The binder covers a patch on the receiver domain of a response regulator from Arcticibacter, where nonpolar helix and loop residues lie between clusters of acidic side chains.

Target sequence: MTKKVVIIERDRDILEVVSYILVDAGYAVSAIGPEDVTLEYIISEKPNLILLDVINISKEGTALCKAIKDNPELGKIPVVALSTHLKPQLIKETCADDVMKKPFDIDELLQIVEEHI

Starting binder: GLSEEEKLKIIIEFLEEAYKKVRKAKNIKEIKAIIKELKSNANNDAIKRILRRVLERFPKDPKLFKKYLKFIIKSLEERKKQEKEEKKEKKQ

Co-folded model of the target and the binder:
Amino acid sequence: MTKKVVIIERDRDILEVVSYILVDAGYAVSAIGPEDVTLEYIISEKPNLILLDVINISKEGTALCKAIKDNPELGKIPVVALSTHLKPQLIKETCADDVMKKPFDIDELLQIVEEHI
Amino acid sequence: GLSEEEKLKIIIEFLEEAYKKVRKAKNIKEIKAIIKELKSNANNDAIKRILRRVLERFPKDPKLFKKYLKFIIKSLEERKKQEKEEKKEKKQ
């Protein structure tokens, strides 16, 4: 059964690169910007893991992450935050199941996806 | 010793020059040659590590490679900004 990753990231170039890496590794991928995403979209995609860009620990910066975790249909799906934050453990303590620091290399991306998916 | 902000500045400036050369390249073979030459001439271990990782598992598509390098630069710029802001807060 092919595992599916939903990627939510504002930078279109990064979406394209990450999607390529994950598809090449054998995952199904749905990529979308945060301005276009809805909880209904994520539910309909039925992902096994969500990669979510989280800029900071503010209310606005964590709103989508918390909304996913609070949703009865999505809350069981692992969320890995992608972030440049200097103290990434704060993001884990706030909303996400794990955090991957930006920038990350290809092996780091594949490892954290395999670990959680 | 150098601060984290100063270390990041050095790395970013090197990678921006690398990106300028890579952007002009027409194919992946030229990109690999550029990166290998830059790695051999670098005298900074962090830069060598970044360039080695870029060579090991990058996309064969030159356009995707360029986007990946730009992603690295953008991410380091944001981290540098955060280091600068945190340093100002500690000096208060």

The binder's fourth helix runs across target I14, V17, Y20 and P103 toward T84 and L86, while its third helix meets D105, I106 and D107. All structures and binding outcomes here come from computation, not measurement. Mutations are always in the binder, and each mutant is compared with the parent sequence, the best design up to that point.

## Mutant 1

R57Q/F71Y/R79L has lower predicted affinity than the starting binder. Q57 replaces a salt bridge to target D107 with hydrogen bonds, Y71 keeps the phenylalanine's partners, and L79 touches target L86 instead of T84. Binder E86 also loses its salt bridge to target K87. Weaker charge pairing may contribute, but the mutations cannot be judged separately.

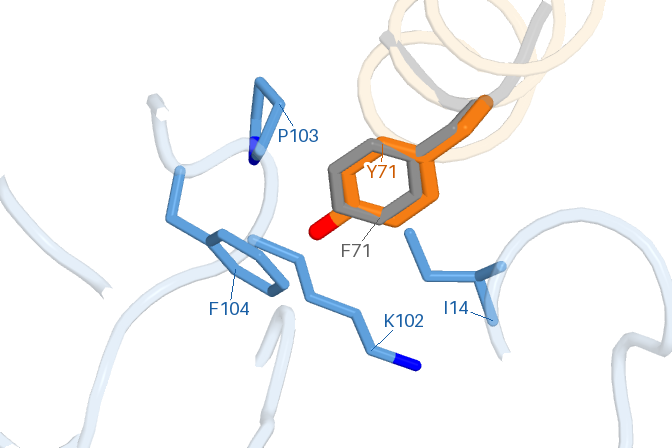
F71Y beside target I14, K102, P103 and F104, with the old side chain gray, the new one orange and target residues blue. These views use one predicted model apiece and draw its polar contacts as dashes; the discussion ignores those that don't recur across predictions.

## Mutant 2

S75I/E83I greatly underperforms in silico, and no reliable bound arrangement emerges. In the parent sequence, S75 lies against target K102 and P103, and E83 against L86. A branched isoleucine may not fit the space serine occupies.

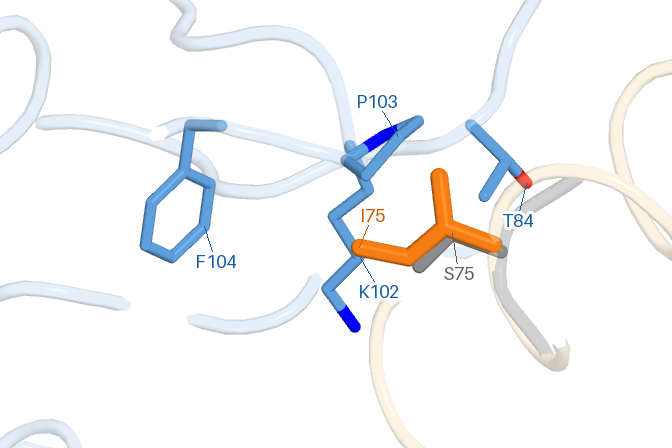
S75I laid onto the parent's pose, near target T84, K102, P103 and F104.

## Mutant 3

Predicted binding is weaker for K67R/R79Y/Q82H. R67 preserves the salt bridges to target D13 and E16, and Y79 adds a hydrogen bond to the K102 backbone. H82 still bonds to target T84 but gives up glutamine's hold on L86, and binder E86 again parts from target K87. These losses may outweigh the gain.

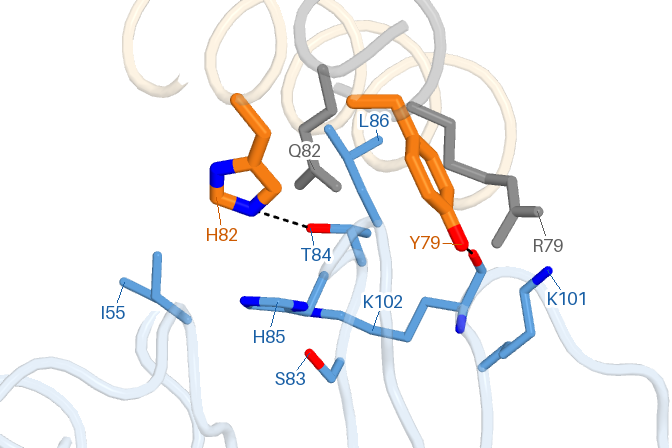
R79Y and Q82H near target I55, T84, L86 and K102.

## Mutant 4

R79I raises predicted affinity and becomes the parent sequence. The arginine touches target T84 but puts positive charge near K101. Isoleucine keeps the T84 contact without that charge, which probably relieves repulsion. Mutants 1 and 3 also remove the charge, but with different side chains and other mutations that could mask a benefit.

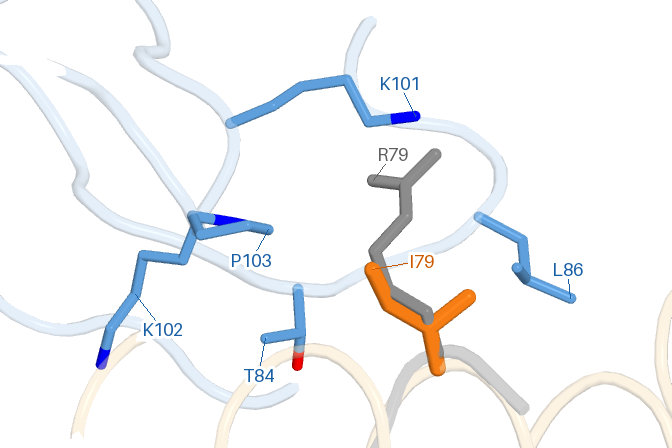
R79I among target T84, L86, K101, K102 and P103.

## Mutant 5

F71L is predicted to be harmful. Leucine retains target I14, P103 and F104, and exchanges K102 for V17. Meanwhile binder L64 loses target V17, and binder R53 loses a salt bridge to target E108. The cost may lie in this wider rearrangement as much as in the missing ring.

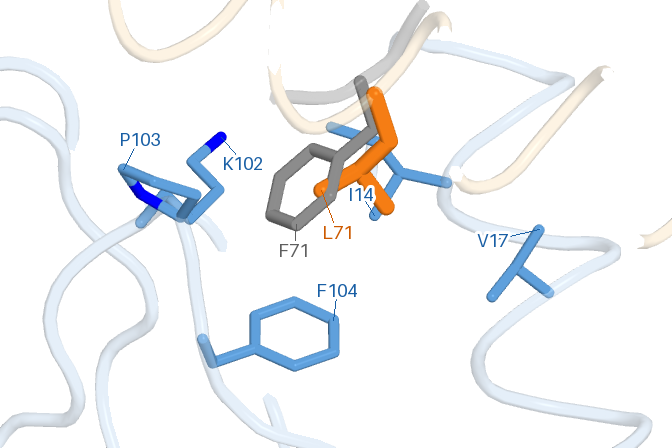
F71L with target I14, V17, K102, P103 and F104.

## Mutant 6

With L64D, predicted binding is far weaker. Leucine rests against target E16, V17 and Y20, whereas aspartate only grazes the last two. Binder K67 also loses its salt bridge to target D13. A carboxylate probably suits this spot poorly, since it covers little nonpolar surface and brings negative charge near E16.

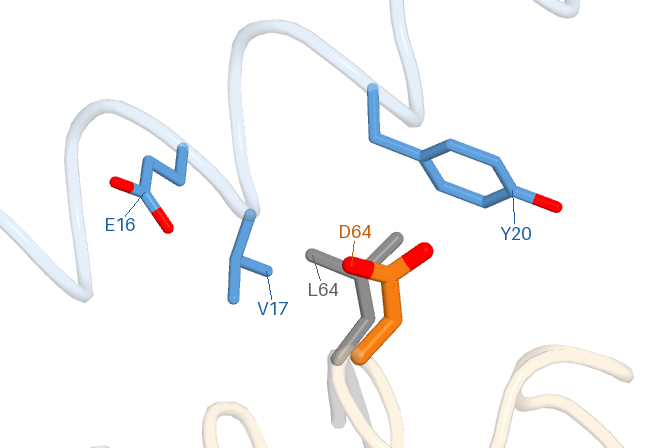
L64D facing target E16, V17 and Y20.

## Mutant 7

I72V/E83D underperforms the parent sequence in silico. Each mutation removes one carbon. V72 still reaches target P103, but D83 hardly meets L86, so lost reach at 83 is a plausible, though unisolated, cause.

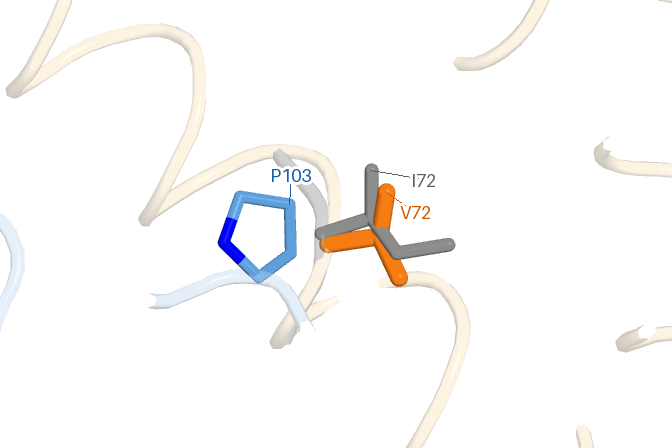
I72V next to target P103.

## Mutant 8

Predicted affinity falls with F71V/I72L. V71 touches target D13 and I14 but leaves K102, P103 and F104, and L72 only brushes the loop where isoleucine sits against P103. Loosening both neighbors from this loop at once may explain the decline.

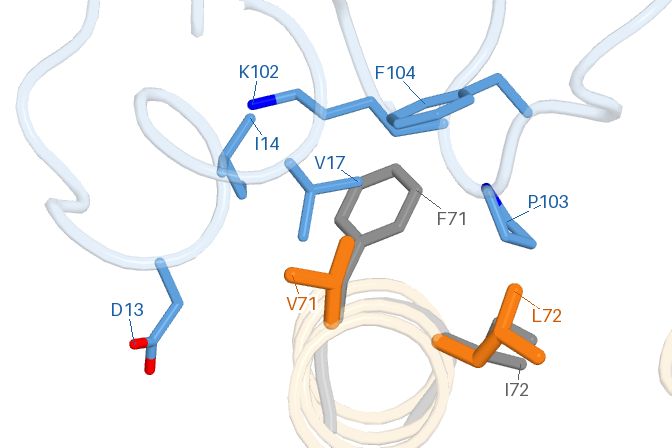
F71V and I72L near target D13, I14, V17, K102, P103 and F104.

## Mutant 9

E83I alone is predicted to be harmless, with no clear gain, and is not kept. Isoleucine contacts target L86 as glutamate does, suggesting that the charge is dispensable. This points toward S75I as the problem in mutant 2, although the parent sequence has since changed.

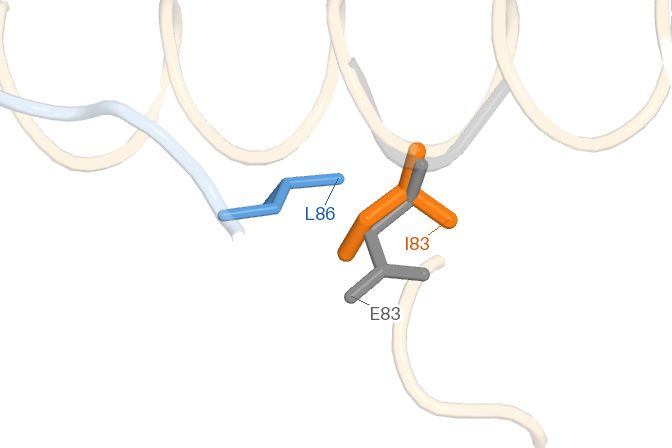
E83I beside target L86.

## Mutant 10

E83G lowers predicted affinity. Glycine leaves target L86 almost untouched. Taken with the aspartate and isoleucine mutants, this suggests that position 83 needs enough side chain to reach L86. Glycine may also destabilize the helix.

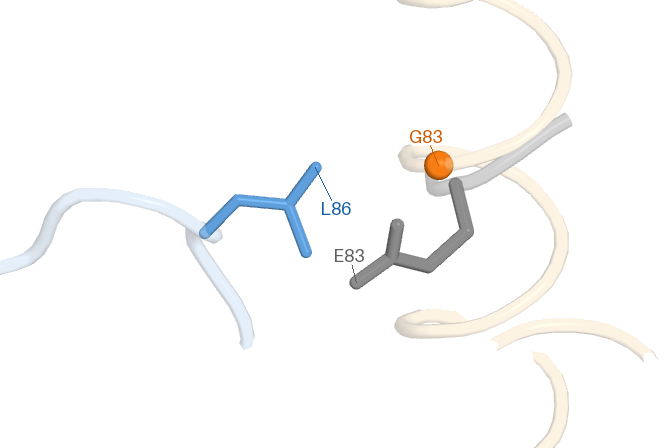
E83G beside target L86.

## Mutant 11

R53T leaves predicted binding about the same, so the parent sequence stands. Threonine gives up salt bridges to target D105 and E108 while still touching D105. Those ion pairs may be worth little, as is common when water competes for the charges.

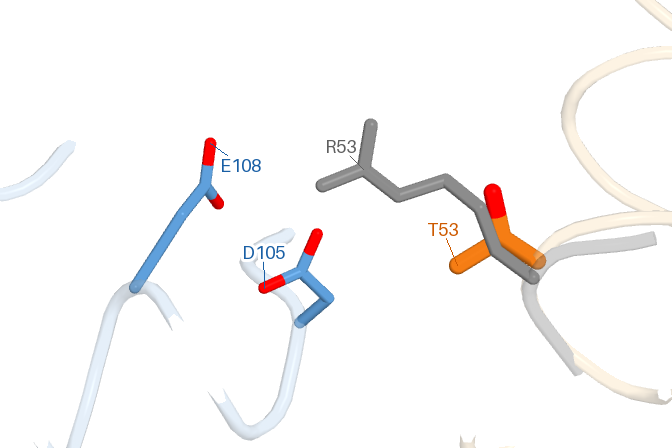
R53T with target D105 and E108.

## Mutant 12

K67E/Y68N/E78D is predicted to be very harmful, and the complex cannot be placed with confidence. In the parent sequence, K67 pairs with target D13 and E16, Y68 covers V17 and hydrogen-bonds to the F104 backbone, and E78 touches T84. Reversing a charge beside two acids and removing the tyrosine ring are both plausible causes.

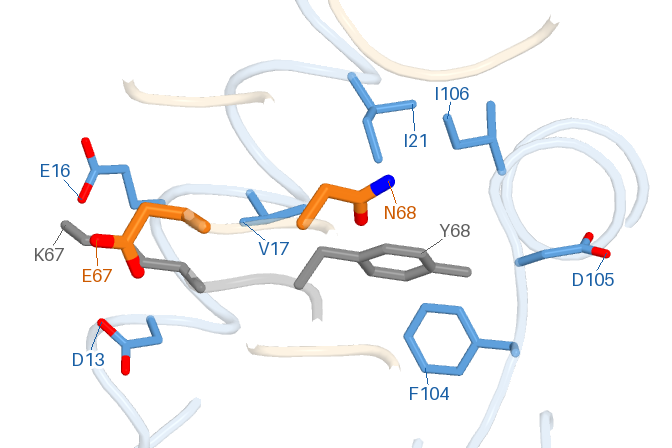
Y68N and K67E near target D13, E16, V17, F104 and I106.

## Mutant 13

I50M/V54A outperforms by a wide margin in silico and becomes the parent sequence. Neither original residue holds a steady target contact. Now M50 lies against target D105, and A54 just reaches I106. Binder R57 gains target L110, binder F58 gains target V17, and binder R53 switches a salt bridge from target E108 to D107. A flexible methionine and a smaller alanine may together let the third helix settle better.

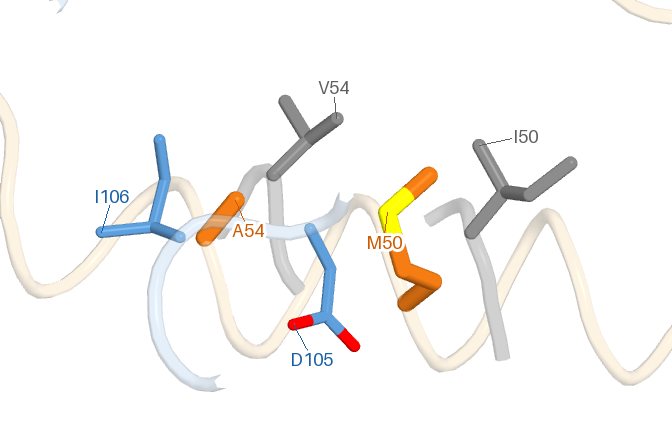
I50M and V54A near target D105 and I106, with the old binder laid onto the new pose.

## Mutant 14

Predicted affinity is far lower with R57A. Arginine lies along target I106 and L110 and pairs with D107, while alanine makes no lasting contact. The binder shifts: its A46, I47 and R49 meet the target's P103–D105 stretch, but its F58 and P59 lose V17, I106 and Y20. R57 appears to anchor the pose through both its long stem and its charge.

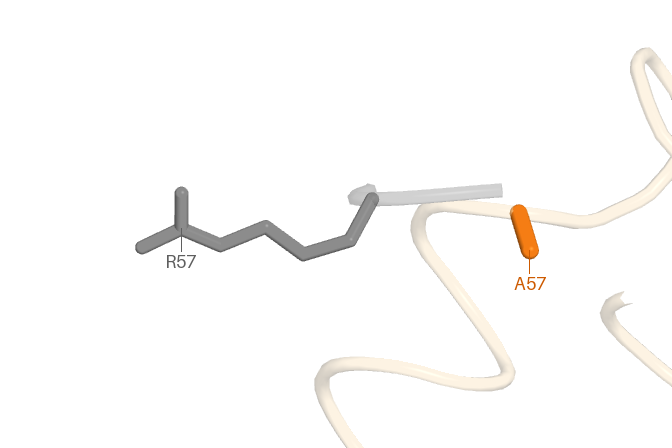
R57A, with the old binder laid onto the new pose and no target residue close enough to draw.

## Mutant 15

K67G/I72M/K88A weakens predicted binding. Glycine forfeits the salt bridges to target D13 and E16, although binder K63 picks up E16. M72 keeps target P103, and position 88 has no steady contact before or after. The lost lysine is the most visible change, but its share of the effect is uncertain.

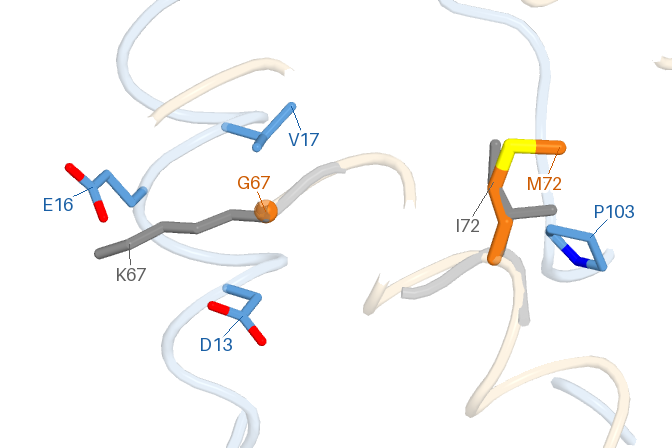
K67G and I72M with target D13, E16, V17 and P103.

## Mutant 16

F58L/D61K/K67G performs about as well as the parent sequence in silico and is not kept. L58 holds target I106 and trades V17 for I21, while K61 reaches Y20, which aspartate does not. G67 again loses its salt bridges, but binder R49 gains one to target D105, and binder M50 extends to target P103 and F104. Either the gains offset the loss or K67 matters less than its contacts suggest.

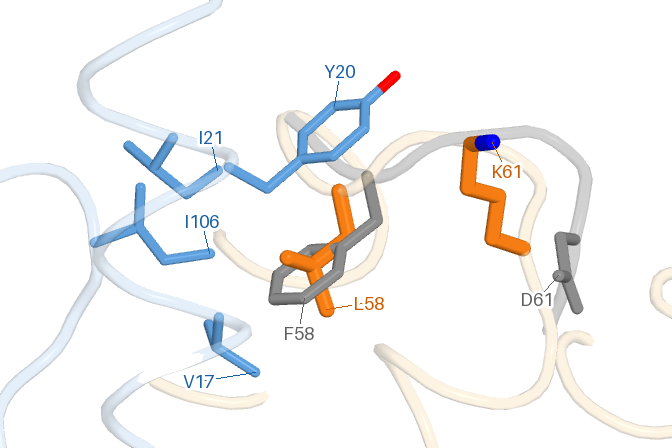
F58L and D61K near target V17, Y20, I21 and I106.

## Mutant 17

Predicted binding is stronger with D61K/F71S/K74R, which is carried forward. K61 again meets target Y20, and R74 bridges both D11 and D13, where lysine pairs only with D11. S71 keeps just target I14, but binder Y68 now lies against target F104 and binder F58 against target Y20. The ring at 71 is thus dispensable in this combination, though serine itself is not shown to help.

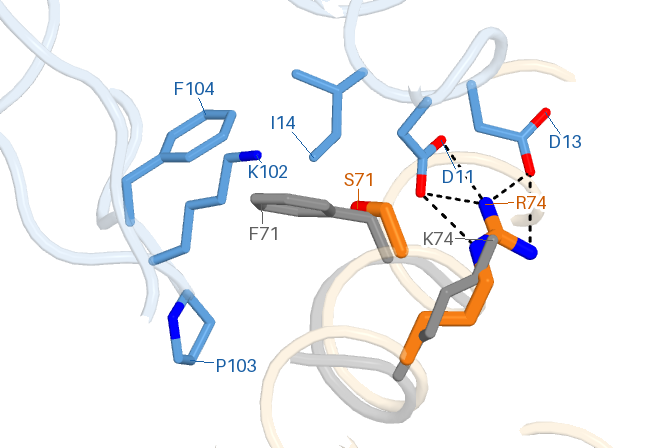
F71S and K74R with target D11, D13, I14, K102, P103 and F104.

## What the target wants

The best design overall is mutant 17, which carries I50M/V54A/D61K/F71S/K74R/R79I and far outperforms the starting binder in silico.

Final binder: GLSEEEKLKIIIEFLEEAYKKVRKAKNIKEIKAIIKELKSNANNDAIKRMLRRALERFPKKPKLFKKYLKSIIRSLEEIKKQEKEEKKEKKQ

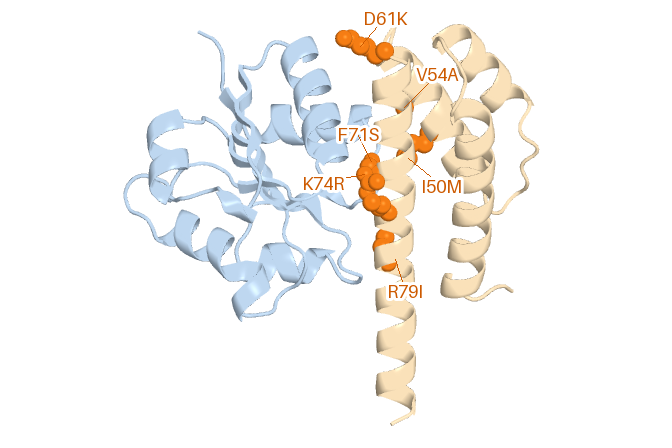
The final complex, with the target pale blue, the binder pale orange and side chains that differ from the start as orange spheres.

The predictions favor nonpolar cover over target V17, Y20, I21 and I106, supplied by binder F58, L64 and Y68, with the tyrosine also bonding to the F104 backbone. They favor long, basic side chains facing the acids, most clearly R57 at target D107. Support for R74 at target D11 and D13, K67 at E16 and K61 against the Y20 ring comes only from combined mutations, as does support for the M50 and A54 pair.

Around target P103, the favored design keeps I72, L76 and a small S75. Toward target T84 and L86, it uses uncharged I79, hydrogen-bonding Q82 and a side chain at 83 large enough to reach L86. Position 53 tolerates losing its charge, while the best choice at 71 seems to depend on its neighbors.

The predictions disfavor aspartate at 64, alanine at 57, glycine at 83 and a return to arginine at 79 near target K101. With less certainty, they also argue against bulk at 75, an acid at 67 and loss of the ring at 68.